# Side-chain changes in a minibinder against a head-tail connector protein

The target is a head-tail connector protein from Comamonadaceae.

Target sequence: MITSLDLARRYCRASTSDDVLLTLLVEAAEGLAEKFLNRKVFADQVALDAALADGTAGDSPMVANAQFRAAVLEMVSDRYDKRGDQPTPAAMTRAERILWTDRVGLGV

Starting binder: MSAQDRELLQRTADRVARVIVRLSPDPEEGRRNAEEAIDIITEMFGFDRDDVRAAVERAVEAARRS

In silico complex, binder last:
């Protein structure tokens, strides 16, 4: 888990009673962000170096940055809010715009 | 489903399975959290629900053994 649960809870204005749901949403959103980036993302350089040593880092690994965490939080908040009666259609578009410049392997 | 999509689904399923096993106090809560994870992944990734279910259930079983 790269994006902290505490940050997700504060971003969503959620109570601790939603901690399991928020954790599942964060893990899924981090996976979806990796899909969009076309690269595996690691919490820090130590985690990336370990994955390189293991041969599990993939072709274009990256260390998570503020943009990655912001995009994850946009996706988590959108999904969380739909469960709270305010479905909004735009958060995936915002997340993709945040991630765009880190994306690799476009289109082919 | 592409080979890349299968690998991504497996990686994501492994991540959520560890959460389910760690944070579910009993098997009934584990099943409810697994259904929630299947719903979340299916909707966010647009994958076939049966493929997501198979991946999540396989990953949860593996996480319980480790």
């Amino acid at each position: 888990m790269i994006t902290s649960l505490d940050l997700a809870r504060r971003y969503c204005r959620a109570s601790t009673s939603d901690d399991v749901l928020l954790t599942l949403l964060v893990e899924a959103a981090e996976g979806l962000a990796e899909k969009f980036l076309n690269r595996k993302v690691f919490a820090d350089q130590v985690a990336l170096d370990a994955a390189l040593a293991d041969g599990t880092a993939g072709d274009s690994p990256m260390v998570a940055n503020a943009q990655f965490r912001a995009a994850v939080l946009e996706m988590v908040s959108d999904r969380y809010d739909k469960r709270g009666d305010q479905p909004t259609p735009a958060a995936m578009t915002r997340a993709e715009r945040i991630l765009w410049t880190d994306r690799v392997g476009l289109g082919v | 489903m592409s080979a890349q999509d299968r690998e991504l689904l497996q990686r994501t399923a492994d991540r959520v399975a560890r959460v389910i096993v760690r944070l579910s106090p009993d098997p009934e809560e584990g099943r409810r959290n697994a259904e929630e994870a299947i719903d979340i992944i299916t909707e966010m990734f647009g994958f076939d629900r049966d493929d997501v279910r198979a991946a999540v259930e396989r990953a949860v079983e593996a996480a319980r053994r480790s």

All structures and binding outcomes here are computed predictions, not measurements.

## 1. Positions 3 and 15

The first variant makes A3->P and R15->K in the binder's first helix. A3 has no lasting target contact, while R15 lies against target E27 and forms a salt bridge with target E34. The predicted outcome is a gain in binding, and both changes are carried forward.

P3 stays clear of the target, and K15 keeps the E27 contact without the salt bridge in this model. The contacts do not explain the gain.

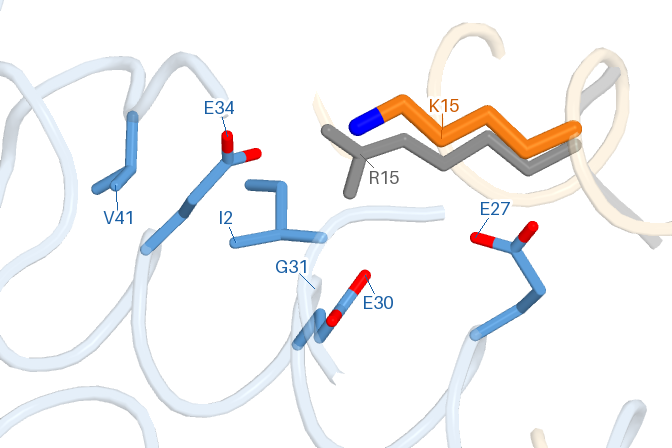
R15->K near target E27 and E34, with the old side chain gray, the new one orange and target residues blue. The close-ups each come from a single predicted structure, whose polar contacts are dashed; the text counts only contacts that most of the models share.

## 2. Positions 20, 23, 41 and 45

This variant combines I20->V, L23->F, I41->F and F45->L. Binder I20 and I41 graze target L24 and A28 respectively, L23 meets target V20, and F45 covers target A28, G31 and L32. Relative to the running best, the changes make the predicted interaction much weaker.

V20 of the binder makes no contact, F23 keeps its partner, F41 presses on target E27 and A28, and L45 loses A28. Moving aromatic bulk from position 45 to 41 may spoil the fit against the target helix.

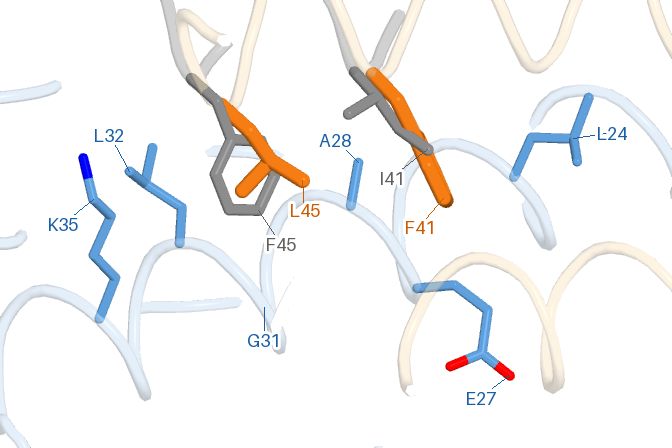
F45->L and I41->F beside target E27, A28, G31 and L32.

## 3. Positions 15, 22, 37 and 43

The changes are K15->R, R22->K, A37->K and E43->Q. Binder K15 touches target E27, R22 has no regular partner, A37 sits on target L24, and E43 pairs with target R79. With these applied, predicted binding is greatly reduced.

No reliable complex emerges. Since the starting design accommodates R15, a likelier cause is K37, which puts a long, charged chain where a methyl group meets a leucine.

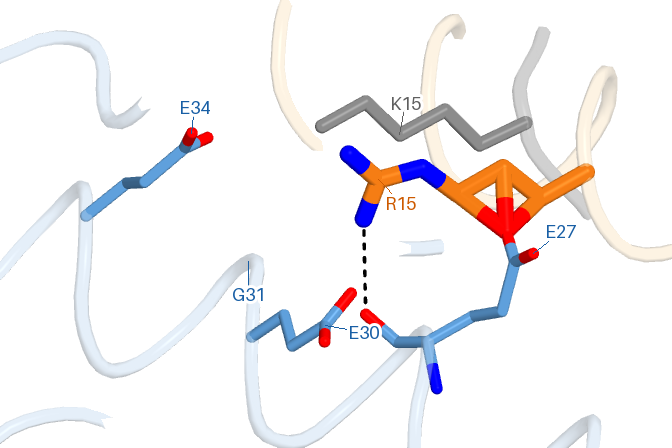
K15->R near target E27 and E34.

## 4. Positions 8, 42, 43 and 44

Here the binder receives L8->T, T42->V, E43->Q and M44->L. L8 lies on target G31 and K35, T42 has no partner, E43 forms a salt bridge with target R79, and M44 contacts target A29, L32 and R79. Modelled with the target, this variant appears to be a stronger binder, and it becomes the running best.

T8 retains K35, and V42 remains uninvolved. Q43 hydrogen-bonds to R79 and the backbone of target R83, while L44 nestles against target A28, L32 and R79. Binder T12 also gains A28, and binder I40 gains target L24. Branched leucine may suit this hydrophobic patch, and glutamine can both donate and accept hydrogen bonds, but no change is isolated.

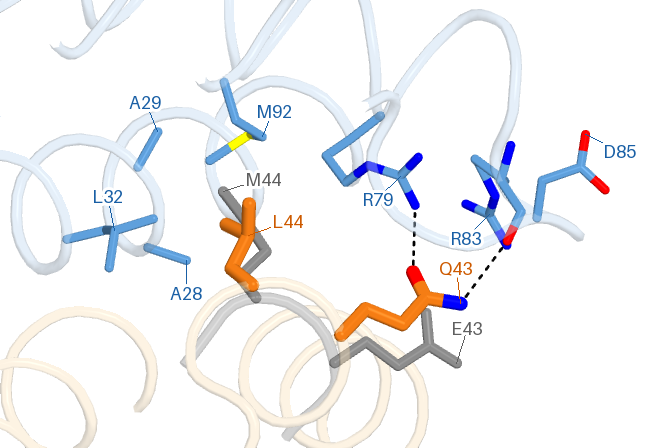
M44->L and E43->Q among target A28, L32, R79 and R83.

## 5. Positions 23, 37, 40 and 44

This variant carries L23->G, A37->Y, I40->V and L44->M. Binder L23 touches target V20, A37 and I40 share target L24, I40 also reaches target L25, and L44 lies on target A28, L32 and R79. The changes yield a binder predicted to grip far less firmly than the running best.

Its position on the target is uncertain. Earlier designs tolerate M44, so crowding by tyrosine and the packing lost with glycine and valine are more plausible causes.

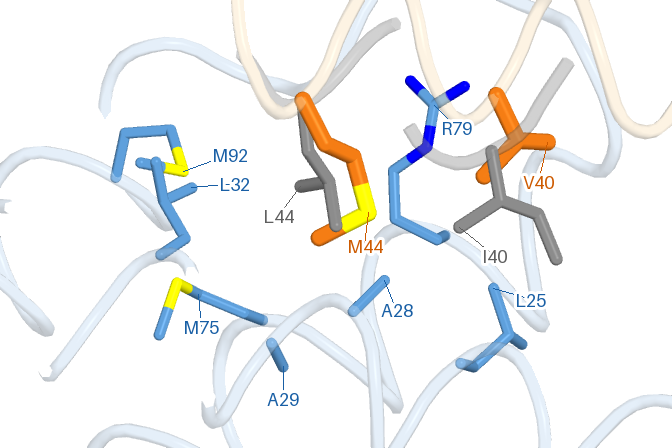
L44->M and I40->V near target L25, A28, L32 and R79.

## 6. Positions 7, 23, 44 and 45

The changes are E7->D, L23->I, L44->S and F45->Y. Binder E7 pairs with target K40, L23 meets target V20, and L44 and F45 share target L32, with F45 also on target G31 and K35. By prediction, they leave the binder holding on much less tightly.

The binder docks differently. D7 has no partner, I23 only skims the target, S44 hydrogen-bonds to target R79 and Q86, and Y45 rests on target A28. Adding hydroxyl groups and shrinking position 44 probably undoes the hydrophobic cover over L32.

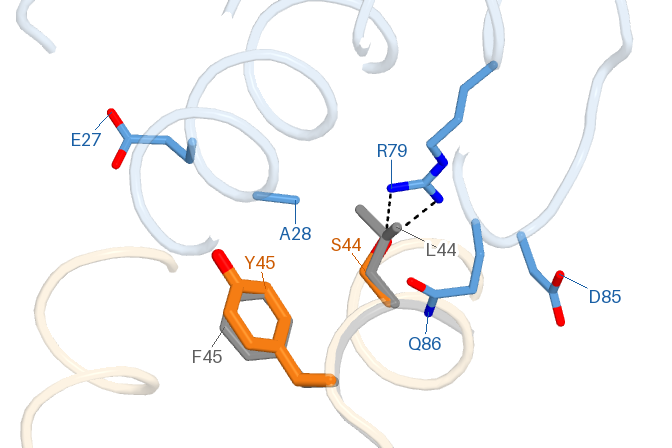
L44->S and F45->Y near target A28, R79 and Q86, with the old binder laid onto the new pose.

## 7. Positions 4, 36, 44 and 47

This variant combines Q4->M, E36->S, L44->K and F47->Y. Binder Q4 has no partner, E36 lies across target L21 and L24 and pairs with target R83, L44 occupies the patch by target L32, and the loop residue F47 touches target K35. The computed outcome is a large loss of binding.

In a changed pose, K44 pairs with target D19 and S36 hydrogen-bonds to target E27, while M4 and Y47 make no contact. Lysine is probably ill suited to a hydrophobic site bordered by target R79.

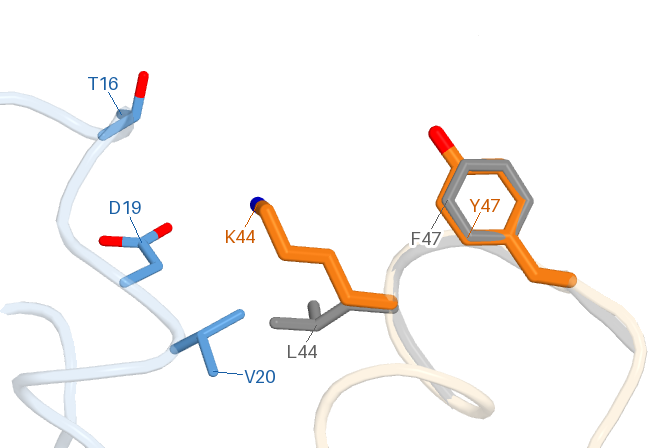
L44->K and F47->Y with target T16, D19 and V20, the old binder laid onto the new pose.

## 8. Positions 7 and 36

E7->R and E36->W replace binder glutamates that form salt bridges with target K40 and R83 respectively. Relative to the running best, they make the predicted interaction neither stronger nor weaker, and they are not kept.

R7 finds no partner, while W36 preserves the packing on target L21 and L24. Both salt bridges seem dispensable, although the indole ring could be offsetting their loss.

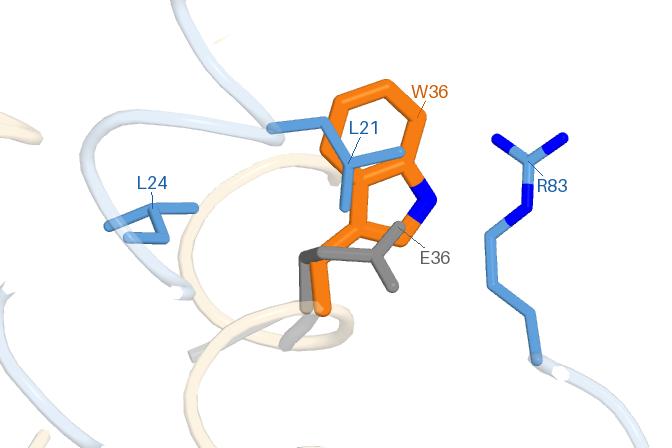
E36->W beside target L21, L24 and R83.

## 9. Positions 36 and 37

E36->K and A37->L alter neighbours on the binder's second helix, both touching target L24, with E36 also reaching target L21 and R83. With these applied, binding is expected to be sharply reduced.

Both new residues merely brush L24, and binder V19 loses it. Leucine may be too large for the space alanine fills, and lysine may be repelled by R83.

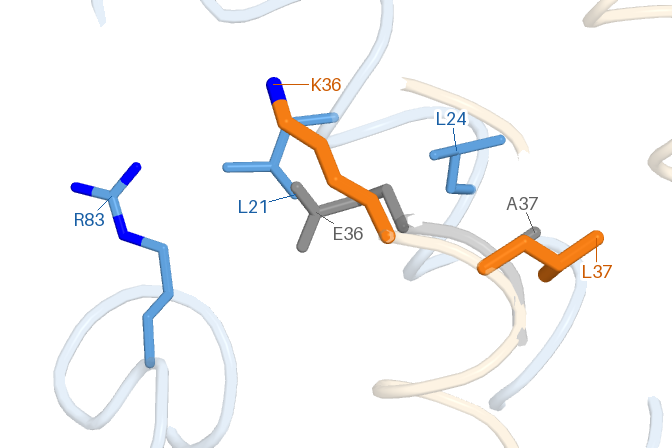
E36->K and A37->L beside target L21, L24 and R83.

## 10. Positions 5, 22, 44 and 45

The changes are D5->N, R22->E, L44->F and F45->A. Binder D5 pairs with target K35, R22 grazes target T23, and L44 and F45 together span target A28, G31 and L32. In the modelled complex, this variant seems a far weaker binder.

N5 touches K35 without a salt bridge, and E22 has no partner. F44 spreads widely, reaching target L25, M75 and P87, but A45 hardly reaches L32 or K35. Extra contact at 44 apparently cannot make up for the other losses, notably the ring at 45.

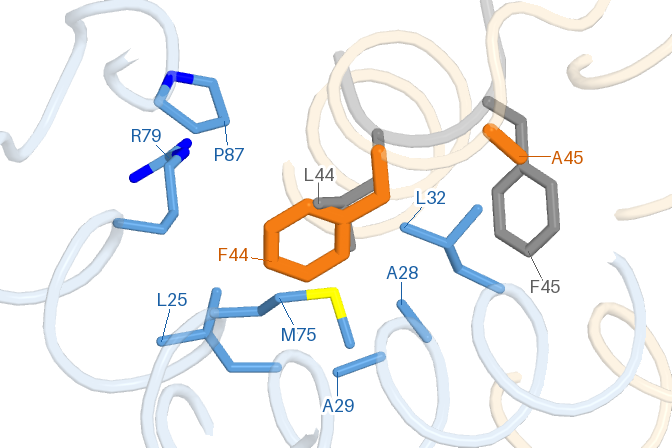
L44->F and F45->A among target L25, A28, L32, M75 and P87.

## 11. Positions 23, 33, 36 and 44

This variant carries L23->M, N33->K, E36->R and L44->I. Binder L23 rests on target V20, which N33 grazes, E36 pairs with target R83, and L44 touches target A28, L32 and R79. The result is a binder predicted to grip less firmly than the running best.

M23 and K33 both contact V20, R36 retains only target L24, and I44 loses R79. Positive charge near R83 and isoleucine's different branching may each contribute.

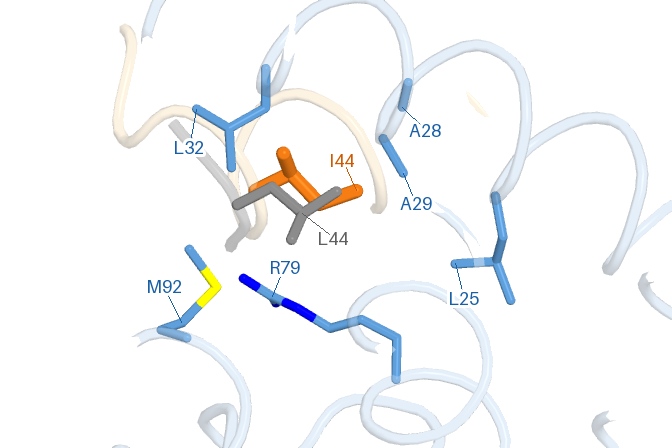
L44->I among target A28, L32 and R79.

## 12. Positions 11 and 36

The changes are R11->K and E36->M. Binder R11 pairs with target E34 but also lies against the like-charged target K40, and E36 meets target L21, L24 and R83. They probably leave the binder holding just as tightly in the model, and the running best stands.

K11 stays near K40 without the salt bridge, while M36 packs on both leucines. As with tryptophan, nonpolar contact seems an adequate substitute for charge at 36.

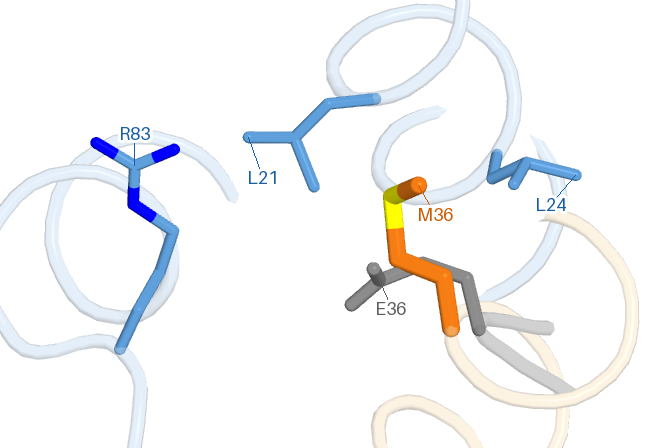
E36->M beside target L21, L24 and R83.

## 13. Positions 5, 11, 15 and 23

D5->Q, R11->L, K15->E and L23->F all fall in the binder's first helix. D5 pairs with target K35, R11 and K15 both pair with target E34 in the running best, and L23 touches target V20. The predicted outcome is a severe loss of binding.

No dependable docking is found. The changes remove both positive partners of E34 and put an acid beside it and target E27, so repulsion is a plausible cause.

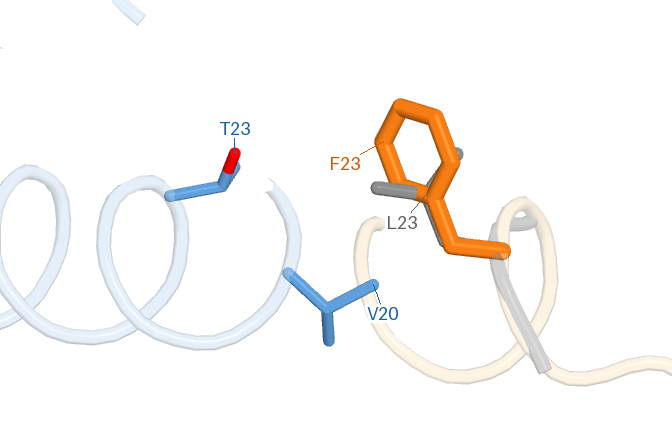
L23->F near target V20 and T23, with the variant laid onto the earlier design's pose.

## 14. Positions 22, 33, 36 and 43

This variant combines R22->A, N33->L, E36->T and Q43->D. Binder R22 and N33 touch the target only lightly, E36 meets target L21, L24 and R83, and Q43 hydrogen-bonds to target R79 and R83. Relative to the running best, the computed interaction is weaker.

A22 makes no contact, L33 gains target V20, T36 keeps only L24, and D43 forms a salt bridge with R79. Threonine offers neither a long nonpolar surface nor a negative charge, which may account for part of the loss.

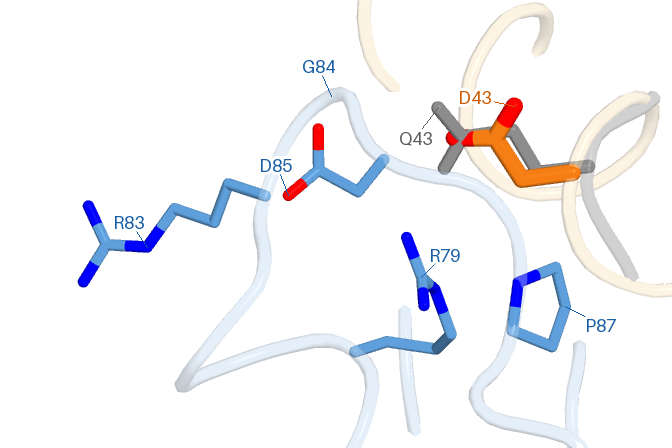
Q43->D near target R79 and R83.

## 15. Positions 8, 23, 43 and 57

The changes are T8->S, L23->A, Q43->D and E57->Y. Binder T8 touches target K35, L23 touches target V20, Q43 bonds to target R79 and R83, and E57 has no partner in the target. With these applied, predicted binding is maintained, and none is adopted.

S8 and A23 keep their contacts, Y57 makes none, and D43 again pairs with R79. Aspartate therefore seems acceptable here, suggesting that the previous loss arises elsewhere.

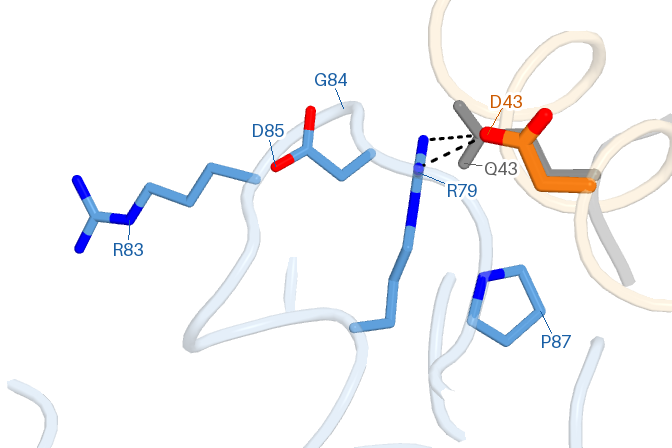
Q43->D beside target R79, R83 and P87.

## 16. Positions 4, 12, 23 and 33

Here the binder receives Q4->R, T12->V, L23->K and N33->H. Q4 has no partner, T12 sits on target A28, L23 rests on target V20, and N33 skims target V20 and L24. Modelled with the target, the variant seems no different as a binder and is not retained.

R4 hydrogen-bonds to target N38, V12 keeps A28, and K23 and H33 touch V20, while binder E36 loses its leucine contacts. Valine matches threonine in shape, and the site around V20 is probably open enough to admit a charge.

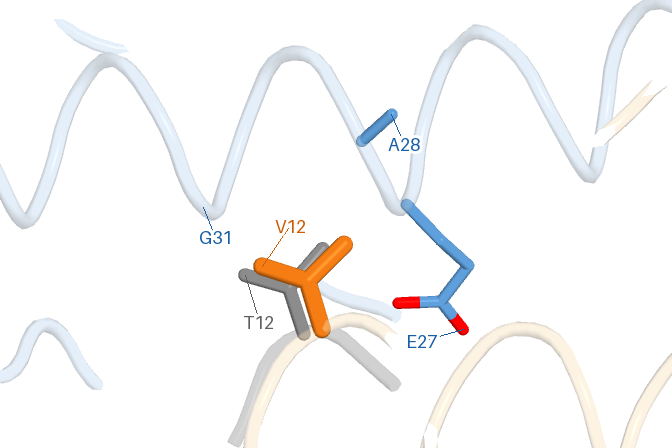
T12->V beside target E27, A28 and G31.

## 17. Positions 19, 33, 44 and 45

This variant carries V19->R, N33->E, L44->A and F45->I. Binder V19 fits against target T23, L24 and E27, N33 grazes target V20 and L24, and L44 and F45 cover target L32 and its surroundings. The changes yield a binder expected to grip far less firmly.

The model cannot place it with confidence. Shrinking 44 and 45 probably strips away hydrophobic contact, while arginine may crowd the site of V19.

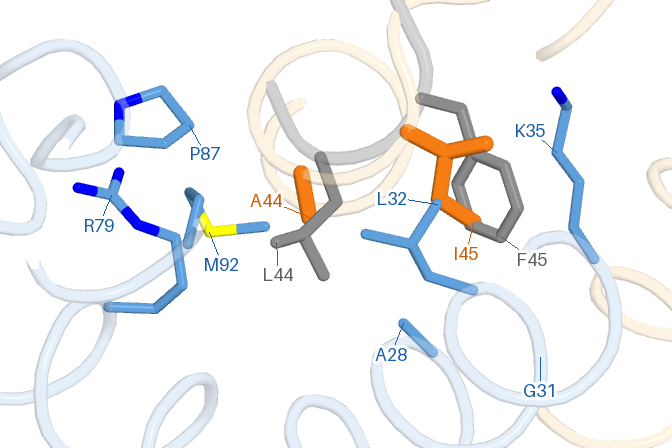
F45->I and L44->A near target A28, G31 and L32, with the variant laid onto the earlier design's pose.

## 18. Positions 11 and 36

R11->G removes the binder side chain that meets target E34 and K40, and E36->D shortens the one that meets target L21, L24 and R83. In the prediction, these leave the binder holding about as tightly, so the running best is unchanged.

G11 makes no contact, and D36 only brushes the leucines. Losing attraction to E34 may be balanced by relief from K40. Even full packing at 36 appears optional.

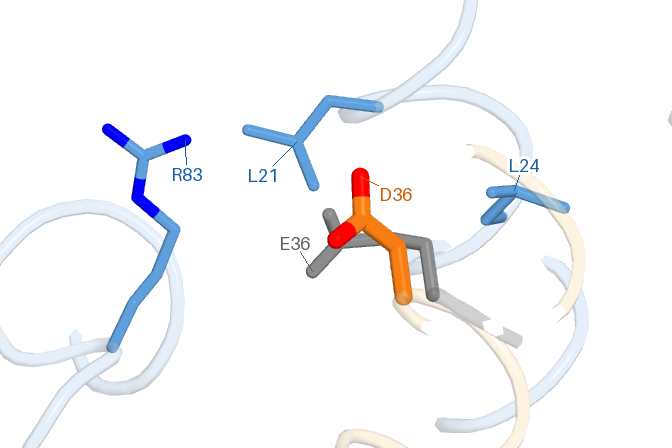
E36->D beside target L21, L24 and R83.

## 19. Positions 11, 19, 36 and 45

The changes are R11->H, V19->L, E36->W and F45->V. Binder R11 pairs with target E34, V19 and E36 share target L24, and F45 lies on target G31, L32 and K35. The computed outcome is a large loss of binding.

No trustworthy arrangement is found. Since W36 and other replacements of R11 are tolerated, the larger residue at 19 and the missing ring at 45 are the likelier causes.

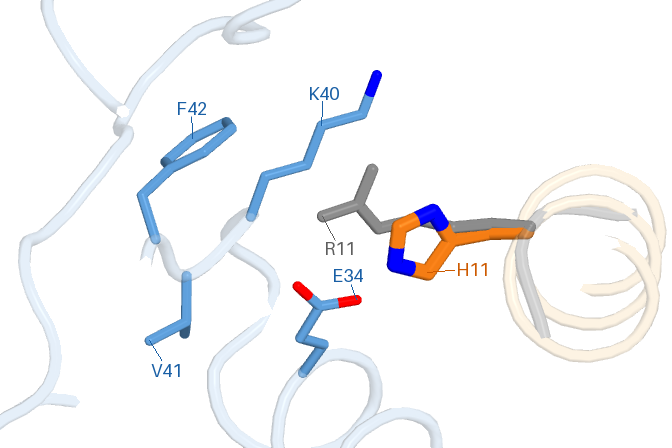
R11->H near target E34 and K40, with the variant laid onto the earlier design's pose.

## What the target wants from a binder

The best design is variant 4, carrying A3->P, L8->T, R15->K, T42->V, E43->Q and M44->L. It has a confidently modelled interface and is predicted to bind far better than the start.

Final binder: MSPQDRETLQRTADKVARVIVRLSPDPEEGRRNAEEAIDIIVQLFGFDRDDVRAAVERAVEAARRS

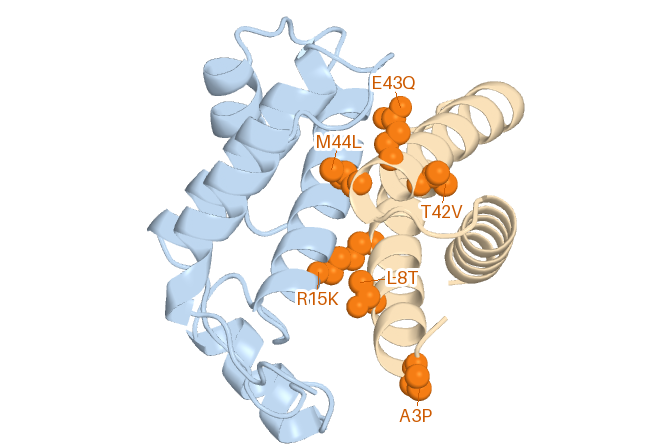
The whole final complex, with the target pale blue, the binder pale orange and side chains that differ from the start as orange spheres.

The predictions favor close hydrophobic packing along the target helix from L24 to L32. On the binder, this means valine at 16 and 19, a small alanine at 37, isoleucine at 40, leucine at 44 and phenylalanine at 45. Every variant replacing V19, A37 or F45 fares far worse, although always alongside other changes.

Around this core, the models favor a positive residue at binder position 15, facing target E27 and E34, and glutamine or aspartate at 43, facing target R79. Binder position 36 accepts an acid, methionine or tryptophan, while positions 7, 11 and 23 tolerate quite different side chains, and several salt bridges appear expendable.

The changes to avoid, on these predictions, are added bulk at 19 or 37, small or polar residues at 44, loss of the phenylalanine at 45, an acid at 15, and positive charge at 36 beside target R83.